Q: The target is a DUF1652 domain-containing protein from Pseudomonas: MMSVLEQRHIVECAFLPLACSCHIDGHESVTIQIRDPVTSQVYLNVTGISRVELSTSRQISQLVAQLRQDLRTLNSGSDRKEA

The starting nanobody is: QVQLQESGGGLVAAGGSLRLSCAASGNTDSIDEMGWYRQAPGKERELVASISSDGGTNYADSVKGRFTISRDNAKNTVYLAMASLKPEDTAVYYCAAILEGPSGRGGLYRVSRIYWGQGTQVTVSS

The two are predicted to dock like this:
């Protein structure tokens, strides 16, 4: 199984250029937060994942694909505005 | 997109009362929970009170019995009535709106979007 650091790195890199933090606590519960890197507004907050759901590259890829869709669903129409 | 506008902060003597307001605008039909958080200098932002769309409330232990959260559904506005204020309540108070996303994997995990207001200062003098 991948290390905690590797699991976090893969998840956090999947959402660049947005700021992504992946935290795995002492009970192996995973929280993922995807934010605007400038304003710190939270575009997606994810709770209820266990570390075992990140055990393989395939599991991580499936989670990332779903989270990208959730991100679009909760944020549709806002990201395309020019300043 | 949801915009939040806080008001009602200020300076008040210990034992006094204040009422904070937070008006939500934009895509407000999607809001599932609204609440108040506070952050004192050098401390982490902490939950003060929240109210869900079905009316369920939650309070931090430190404010139970002194603070009341309420909602005007017609105006998409939440209020925090603060009574018996103490110097320890001094902080910037932030309104938050939480939009829950579909948790359609049979509830295996939860996704949400969180909006923050810009904050209103509450200062309680001795």
């Amino acid at each position: 199984m991948m290390s905690v650091l590797e699991q976090r790195h893969i998840v956090e890199c999947a959402f660049l250029p947005l700021a992504c933090s992946c935290h795995i606590d002492g009970h192996e519960s995973v929280t993922i937060q995807i934010r605007d890197p400038v304003t710190s507004q939270v575009y997606l907050n994810v709770t209820g994942i266990s570390r075992v759901e990140l055990s393989t590259s395939r599991q991580i890829s499936q989670l990332v694909a779903q989270l990208r869709q959730d991100l679009r669903t909760l944020n549709s129409g806002s990201d395309r505005k020019e300043a | 997109q949801v915009q939040l506008q806080e008001s009602g902060g200020g300076l008040v003597a210990a034992g006094g009362s204040l009422r904070l307001s937070c008006a939500a605008s934009g895509n407000t039909d999607s809001i599932d929970e609204m609440g108040w958080y506070r952050q004192a200098p050098g401390k982490e932002r902490e939950l003060v009170a929240s109210i869900s769309s079905d009316g369920g409330t939650n309070y931090a232990d430190s404010v139970k019995g002194r603070f009341t959260i309420s909602r005007d559904n017609a105006k998409n506005t939440v209020y925090l009535a603060m009574a018996s204020l103490k110097p320890e309540d001094t902080a910037v108070y932030y309104c938050a709106a939480i939009l829950e996303g579909p948790s359609g994997r049979g509830g295996l995990y939860r996704v949400s979007r969180i909006y923050w207001g810009q904050g209103t200062q509450v200062t309680v003098s001795s």

A: Every structure and binding verdict here is a computed prediction, not a measurement.

Q: Is swapping glutamate 100 to isoleucine, tyrosine 109 to valine and arginine 113 to valine, in the nanobody's CDR3 loop (numbering sequentially along each chain), expected to increase affinity?

A: No, a large decrease is expected, so the starting design remains the incumbent. Its Tyr109 rests against target Val46, Gly48, Ile49, Leu63 and Leu67, Arg113 hydrogen-bonds to target Val42 and Asn75, and Glu100 grazes target Leu74. The variant cannot be placed reliably, leaving the cause uncertain.

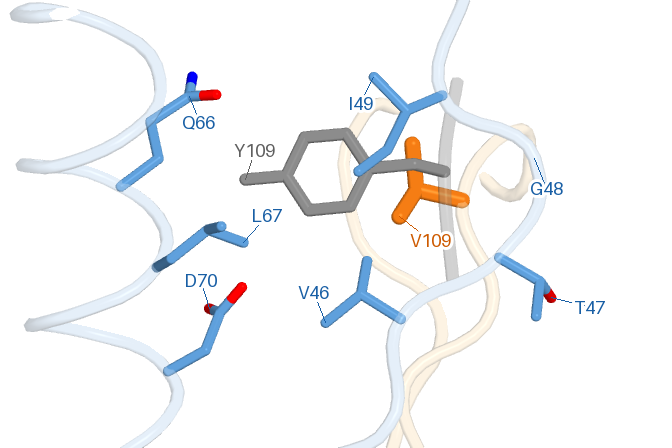
Tyrosine 109 to valine near target Val46, Ile49 and Leu67, with the old side chain gray, the new one orange and target residues blue. Only one of the repeated predictions is pictured each time, with dashes for its possible hydrogen bonds; the text counts only contacts that most of the models share.

Q: What's the verdict on leucine 108 to tyrosine with isoleucine 114 to tryptophan, also in CDR3?

A: Favorable: stronger predicted binding, making this the incumbent. Leu108 only brushes target Gly48, whereas Tyr108 meets target Glu53. The pose shifts, and Trp114 lies against target Val42 and Tyr43, its backbone hydrogen bond moving from the former to the latter. Binder Tyr115 also gains target Leu74. The larger rings may cover more surface, though neither earns credit alone.

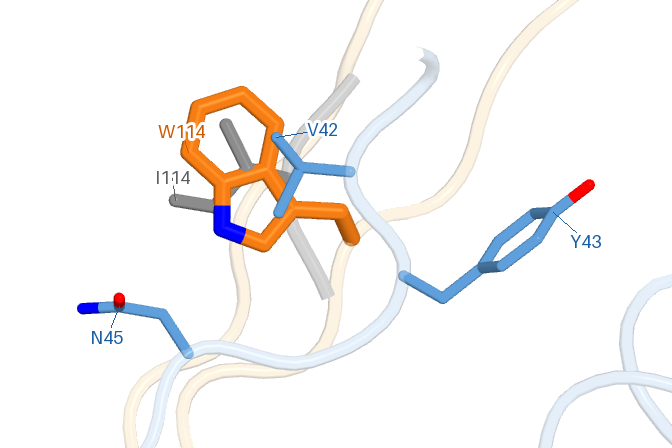
Isoleucine 114 to tryptophan beside target Val42, Tyr43 and Asn45.

Q: Do tyrosine 109 to aspartate, valine 111 to lysine and tyrosine 115 to glutamine weaken or strengthen the association?

A: They weaken it greatly in the prediction, with no dependable pose. In the incumbent, Tyr109 and Val111 share target Val46, and Tyr115 covers target Leu74. Charged and polar replacements probably suit these greasy surfaces poorly.

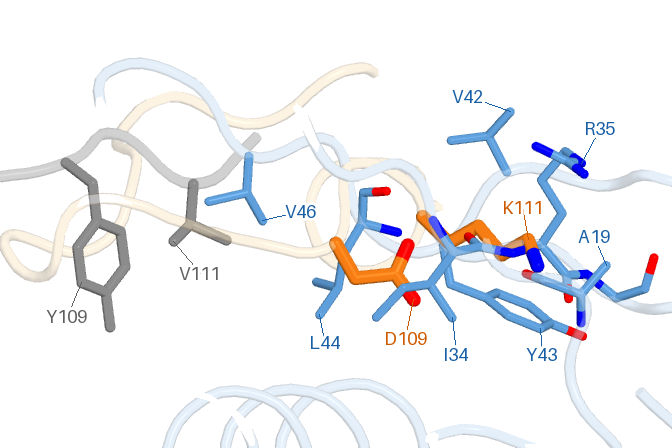
Tyrosine 109 to aspartate and valine 111 to lysine, overlaid on the incumbent's pose near target Leu44 and Val46.

Q: What consequence does arginine 113 to methionine have?

A: Predicted binding becomes stronger, and the swap is kept. Arg113 forms a salt bridge with target Asp70 and touches target Leu44 and Leu74. Met113 gives up the bridge but nestles against all three and target Thr73. A flexible, uncharged chain plausibly fits better between leucines.

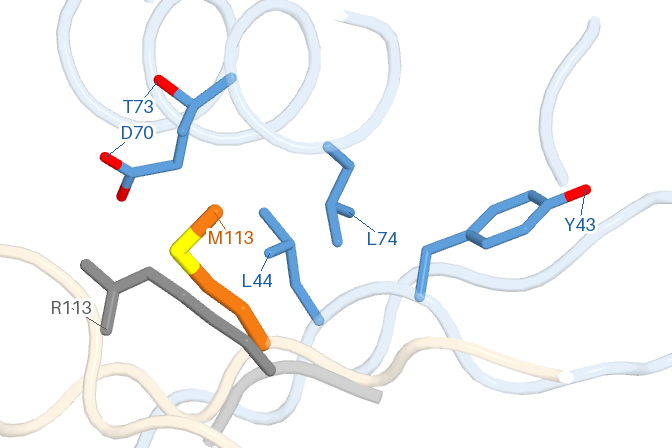
Arginine 113 to methionine among target Leu44, Asp70, Thr73 and Leu74.

Q: Should arginine 105 to glutamine, valine 111 to histidine and serine 112 to arginine raise affinity?

A: No, a large drop is expected, and no reliable pose emerges. The incumbent's Arg105 skims target Gln62, Val111 contacts target Val46, and Ser112 pairs backbones with target Asn45. Histidine may be too bulky and polar for valine's place, but its effect is not isolated.

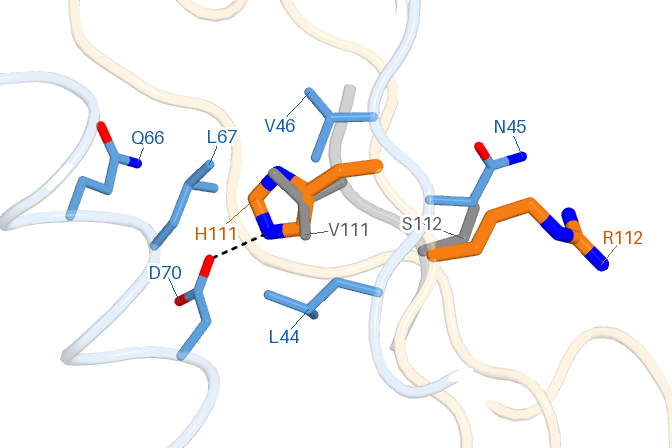
Valine 111 to histidine and serine 112 to arginine near target Asn45 and Val46.

Q: What's the verdict on tyrosine 108 to phenylalanine, methionine 113 to arginine and tryptophan 114 to threonine?

A: Unfavorable: much weaker predicted binding. Position 108 stays peripheral, but the pose shifts. Arg113 hydrogen-bonds to target Val42 and Asn75 while losing methionine's contact with target Leu44, and Thr114 loses tryptophan's packing and backbone bond to target Tyr43. The new polar contacts apparently cannot compensate.

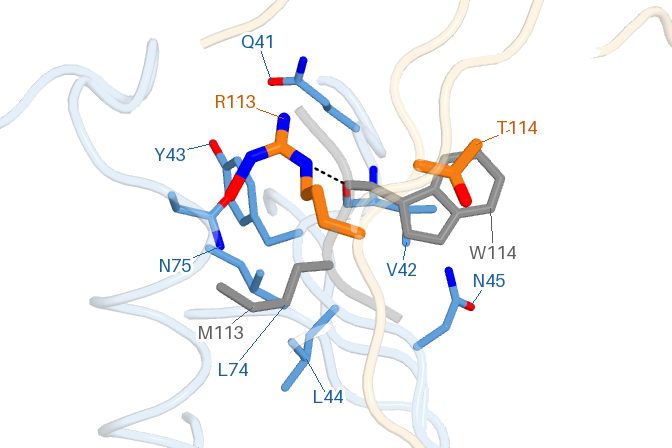
Methionine 113 to arginine and tryptophan 114 to threonine near target Val42, Tyr43 and Asn75.

Q: Do serine 112 to alanine, tryptophan 114 to glutamine and tyrosine 115 to arginine weaken or strengthen binding?

A: They sharply weaken modelled binding. With no trustworthy pose, the new contacts are unknown. Removing the rings that cover target Val42, Tyr43 and Leu74 is a plausible cause.

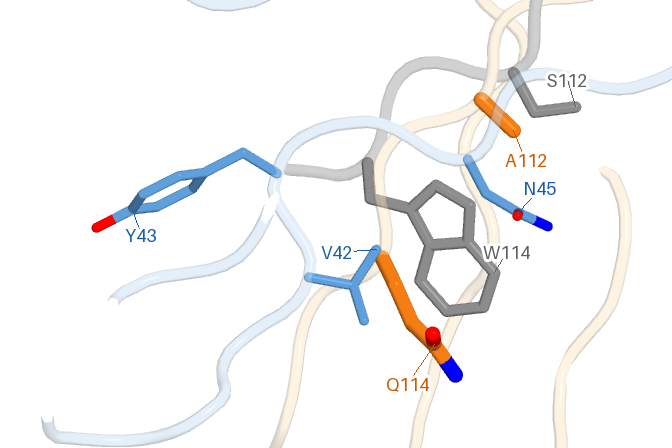
Tryptophan 114 to glutamine and serine 112 to alanine beside target Val42, Tyr43 and Asn45.

Q: What does valine 111 to isoleucine do by itself?

A: Predicted binding becomes weaker. Ile111 keeps target Val46 and adds target Leu67 and Asp70, while binder Arg105 gains a hydrogen bond to target Gln62. These added contacts do not explain the decline.

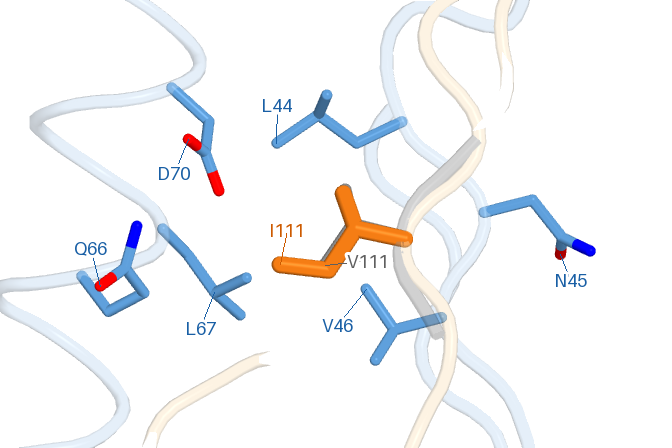
Valine 111 to isoleucine against target Val46, Leu67 and Asp70.

Q: Is tyrosine 109 to phenylalanine with serine 112 to aspartate expected to increase affinity?

A: No real change is expected. Phe109 keeps tyrosine's contacts with target Val46, Gly48, Ile49 and Leu63, suggesting that the ring matters more than the hydroxyl. Asp112 retains the backbone bond to target Asn45.

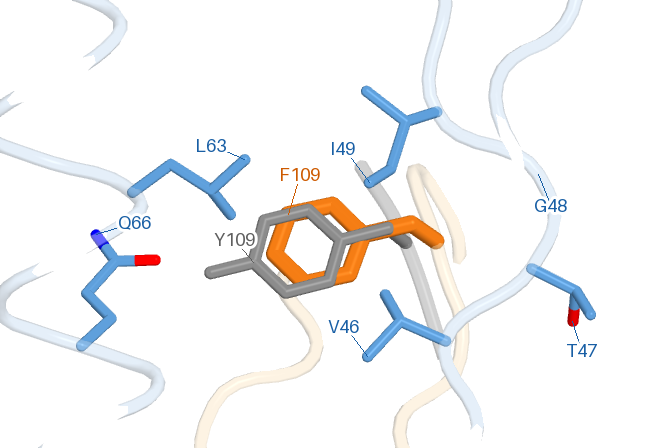
Tyrosine 109 to phenylalanine against target Val46, Ile49 and Leu63.

Q: And the verdict on serine 112 to aspartate alone?

A: Indifferent: predicted binding is about the same, so Ser112 stays. The bond to target Asn45 uses the backbone and survives the swap. Binder Ser103 gains a hydrogen bond to target Asp70, without evident benefit.

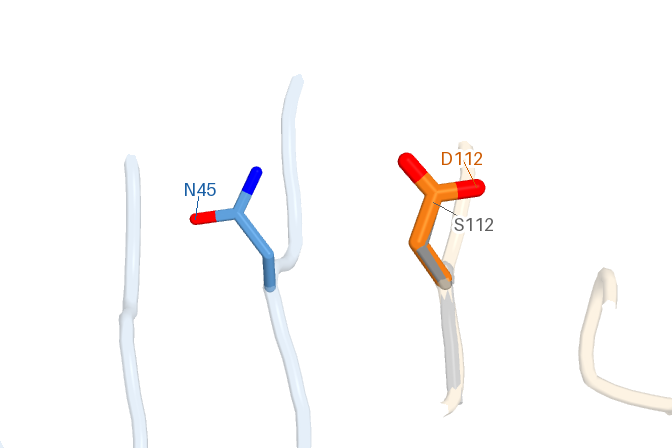
Serine 112 to aspartate beside target Asn45.

Q: Does glycine 101 to leucine, earlier in CDR3, weaken or strengthen the association?

A: Neither, by prediction. Gly101 has no stable partner and Leu101 reaches target Asp70, but a hydrocarbon beside a carboxylate probably offers little. The incumbent stands.

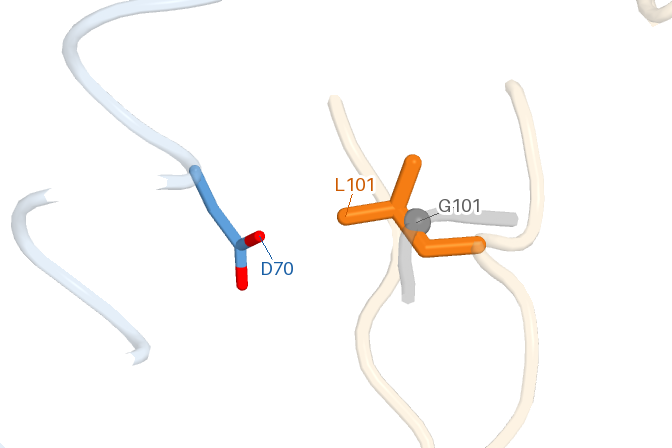
Glycine 101 to leucine beside target Asp70.

Q: What follows from proline 102 to isoleucine, tyrosine 108 to histidine and tryptophan 114 to threonine?

A: Computed binding becomes weaker. Ile102 loses proline's faint contact with target Asp70, and His108 remains as marginal as tyrosine. Thr114 keeps the backbone bond to target Tyr43 this time, but loses the packing against target Val42 and Tyr43, which may be the cost.

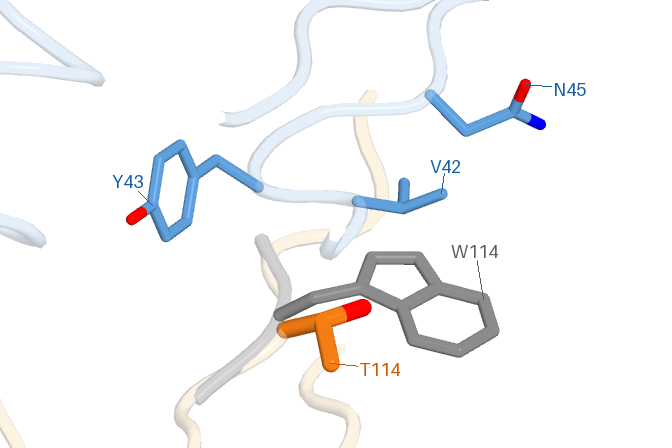
Tryptophan 114 to threonine beside target Val42, Tyr43 and Asn45.

Q: Should tyrosine 109 to serine, serine 112 to glutamine and tyrosine 115 to phenylalanine increase affinity?

A: No, a large decrease is expected. Gln112 adds a hydrogen bond to target Asn45 and Phe115 still covers target Leu74, but little Ser109 only grazes target Thr47 and Gly48. Uncovering the hydrophobic patch beneath the old ring is the likeliest explanation.

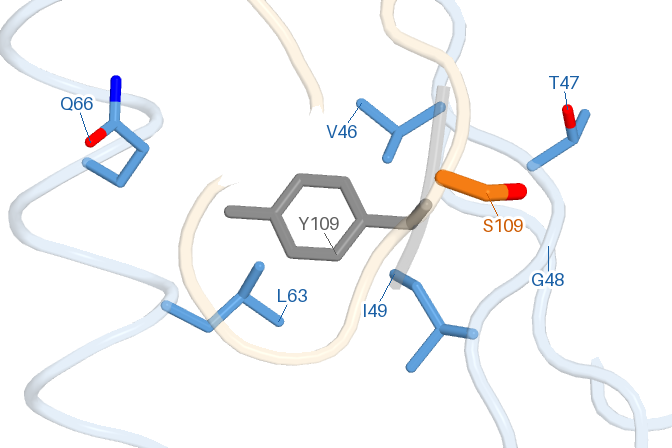
Tyrosine 109 to serine near target Val46, Gly48, Ile49 and Leu63.

Q: What's the verdict on arginine 105 to lysine, arginine 110 to methionine and serine 112 to lysine?

A: Unfavorable: weaker predicted binding. Lys105 loses a glancing contact with target Gln62, while Met110 and Lys112 preserve the backbone bonds to target Thr47 and Asn45. So little changes that the contacts give no clear reason.

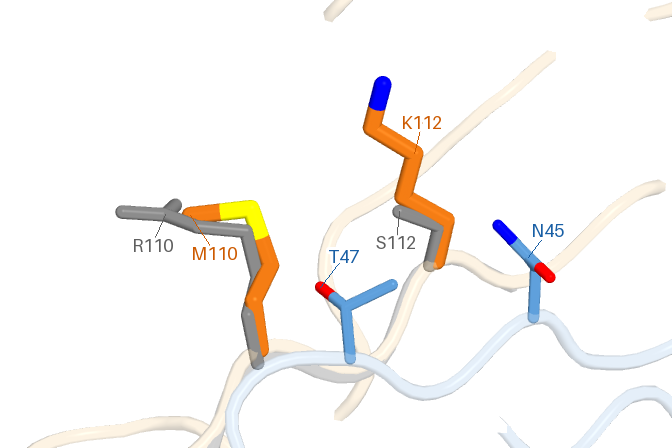
Arginine 110 to methionine and serine 112 to lysine beside target Thr47 and Asn45.

Q: Do leucine 99 to valine, valine 111 to isoleucine and serine 112 to aspartate, all in CDR3, weaken or strengthen binding?

A: They strengthen it in the model, and all three enter the incumbent. Ile111 extends from target Val46 to Leu67, Asp112 keeps its backbone bond, and binder Ser103 and Tyr109 gain hydrogen bonds to target Asp70 and Gln66, respectively. Position 99 has no lasting contact either way. Since Ile111 alone is unfavorable and Asp112 alone neutral, the gain may come from Val99 acting indirectly or from the combination.

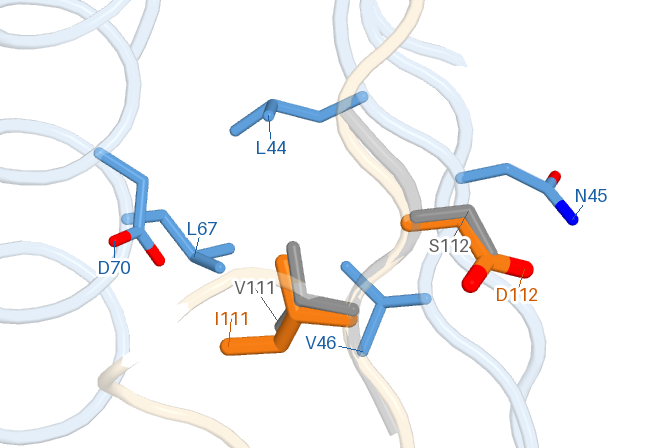
Valine 111 to isoleucine and serine 112 to aspartate near target Asn45, Val46 and Leu67.

Q: What consequence do serine 103 to glycine, tyrosine 109 to proline and isoleucine 111 to threonine have?

A: Predicted binding becomes far weaker. Gly103 drops the bond to target Asp70, Pro109 retains only target Ile49 of tyrosine's partners, and Thr111 loses target Leu67. Reduced hydrophobic coverage probably contributes.

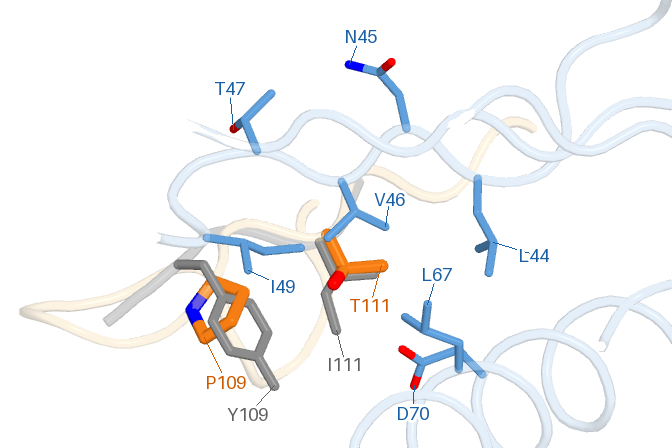
Tyrosine 109 to proline and isoleucine 111 to threonine near target Val46, Ile49 and Leu67.

Q: Are glycine 101 to leucine, serine 103 to glycine and glycine 104 to tyrosine expected to increase affinity?

A: Yes, an increase is expected, and this becomes the incumbent. Neither original glycine has a steady partner. Now Leu101 leans on target Arg80 and Lys81, while Tyr104 lies against target Gln66, Asp70 and Arg80, hydrogen-bonding to Asp70 and the Gln66 backbone. This added surface seems to outweigh the hydrogen bonds lost from binder Ser103 and Tyr109, though no single swap can be credited.

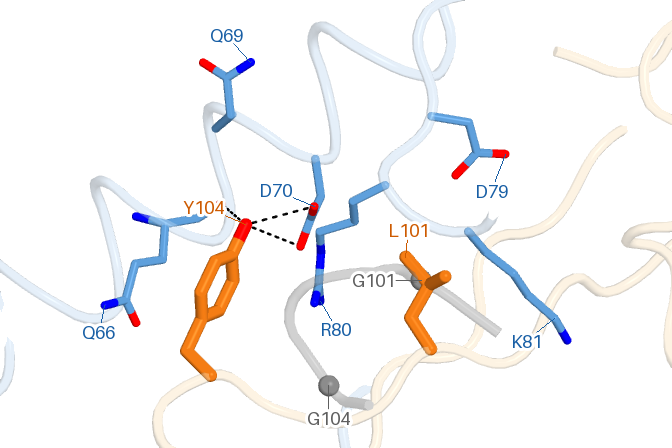
Glycine 104 to tyrosine and glycine 101 to leucine near target Gln66, Asp70, Arg80 and Lys81, with the previous binder overlaid on the new pose.

Q: What's the verdict on aspartate 32 to glycine in CDR1, with leucine 101 to methionine and aspartate 112 to arginine?

A: Unfavorable: much weaker predicted binding. Gly32 forfeits a salt bridge to target Lys81, and Met101 lets go of target Arg80 and Lys81. Arg112 keeps its backbone bond, but binder Ile111 trades target Leu67 for Leu44. Releasing the target's positively charged loop may explain much of the loss.

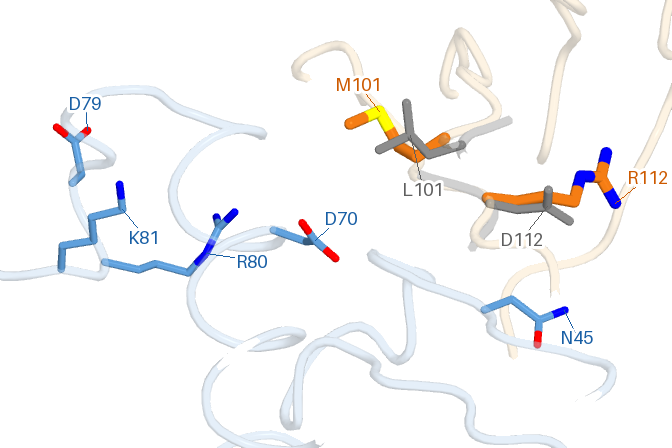
Aspartate 112 to arginine and leucine 101 to methionine with target Asn45, Arg80 and Lys81.

Q: Which design comes out best overall?

A: The incumbent, predicted to bind far better than the start, carries Val99, Leu101, Gly103, Tyr104, Tyr108, Ile111, Asp112, Met113 and Trp114: QVQLQESGGGLVAAGGSLRLSCAASGNTDSIDEMGWYRQAPGKERELVASISSDGGTNYADSVKGRFTISRDNAKNTVYLAMASLKPEDTAVYYCAAIVELPGYRGGYYRIDMWYWGQGTQVTVSS

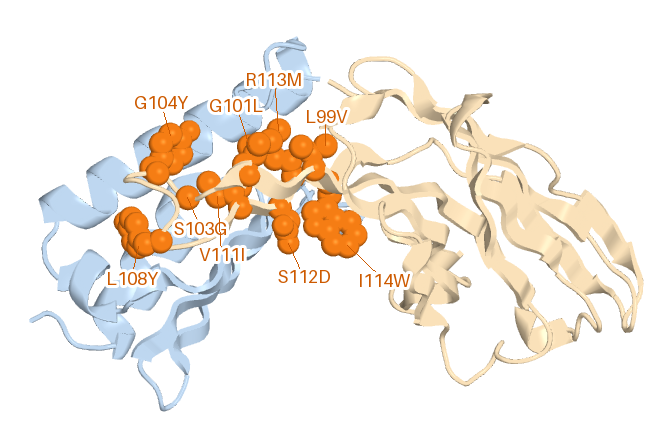
The final complex, with the target pale blue, the binder pale orange and side chains that differ from the start as orange spheres.

Q: What does this target want from a binder?

A: The predictions favor a CDR3 whose positions 110, 112 and 114 pair backbones with the target strand at Thr47, Asn45 and Tyr43, flanked by hydrophobic side chains. That means an aromatic ring at 109 over target Val46, Ile49 and Leu63, valine or isoleucine at 111 depending on accompanying swaps, methionine at 113 between target Leu44 and Leu74, tryptophan at 114 against target Val42 and Tyr43, and a ring at 115 on target Leu74. The best model extends this with Tyr104 against the target helix at Gln66 and Asp70, Leu101 on target Arg80 and Lys81, and Asp32 paired with that lysine.

They disfavor arginine at 113 and variants with small or charged residues at 109, polar ones at 111, positive ones at 112 or smaller polar ones at 114, although most of that evidence comes from combined swaps.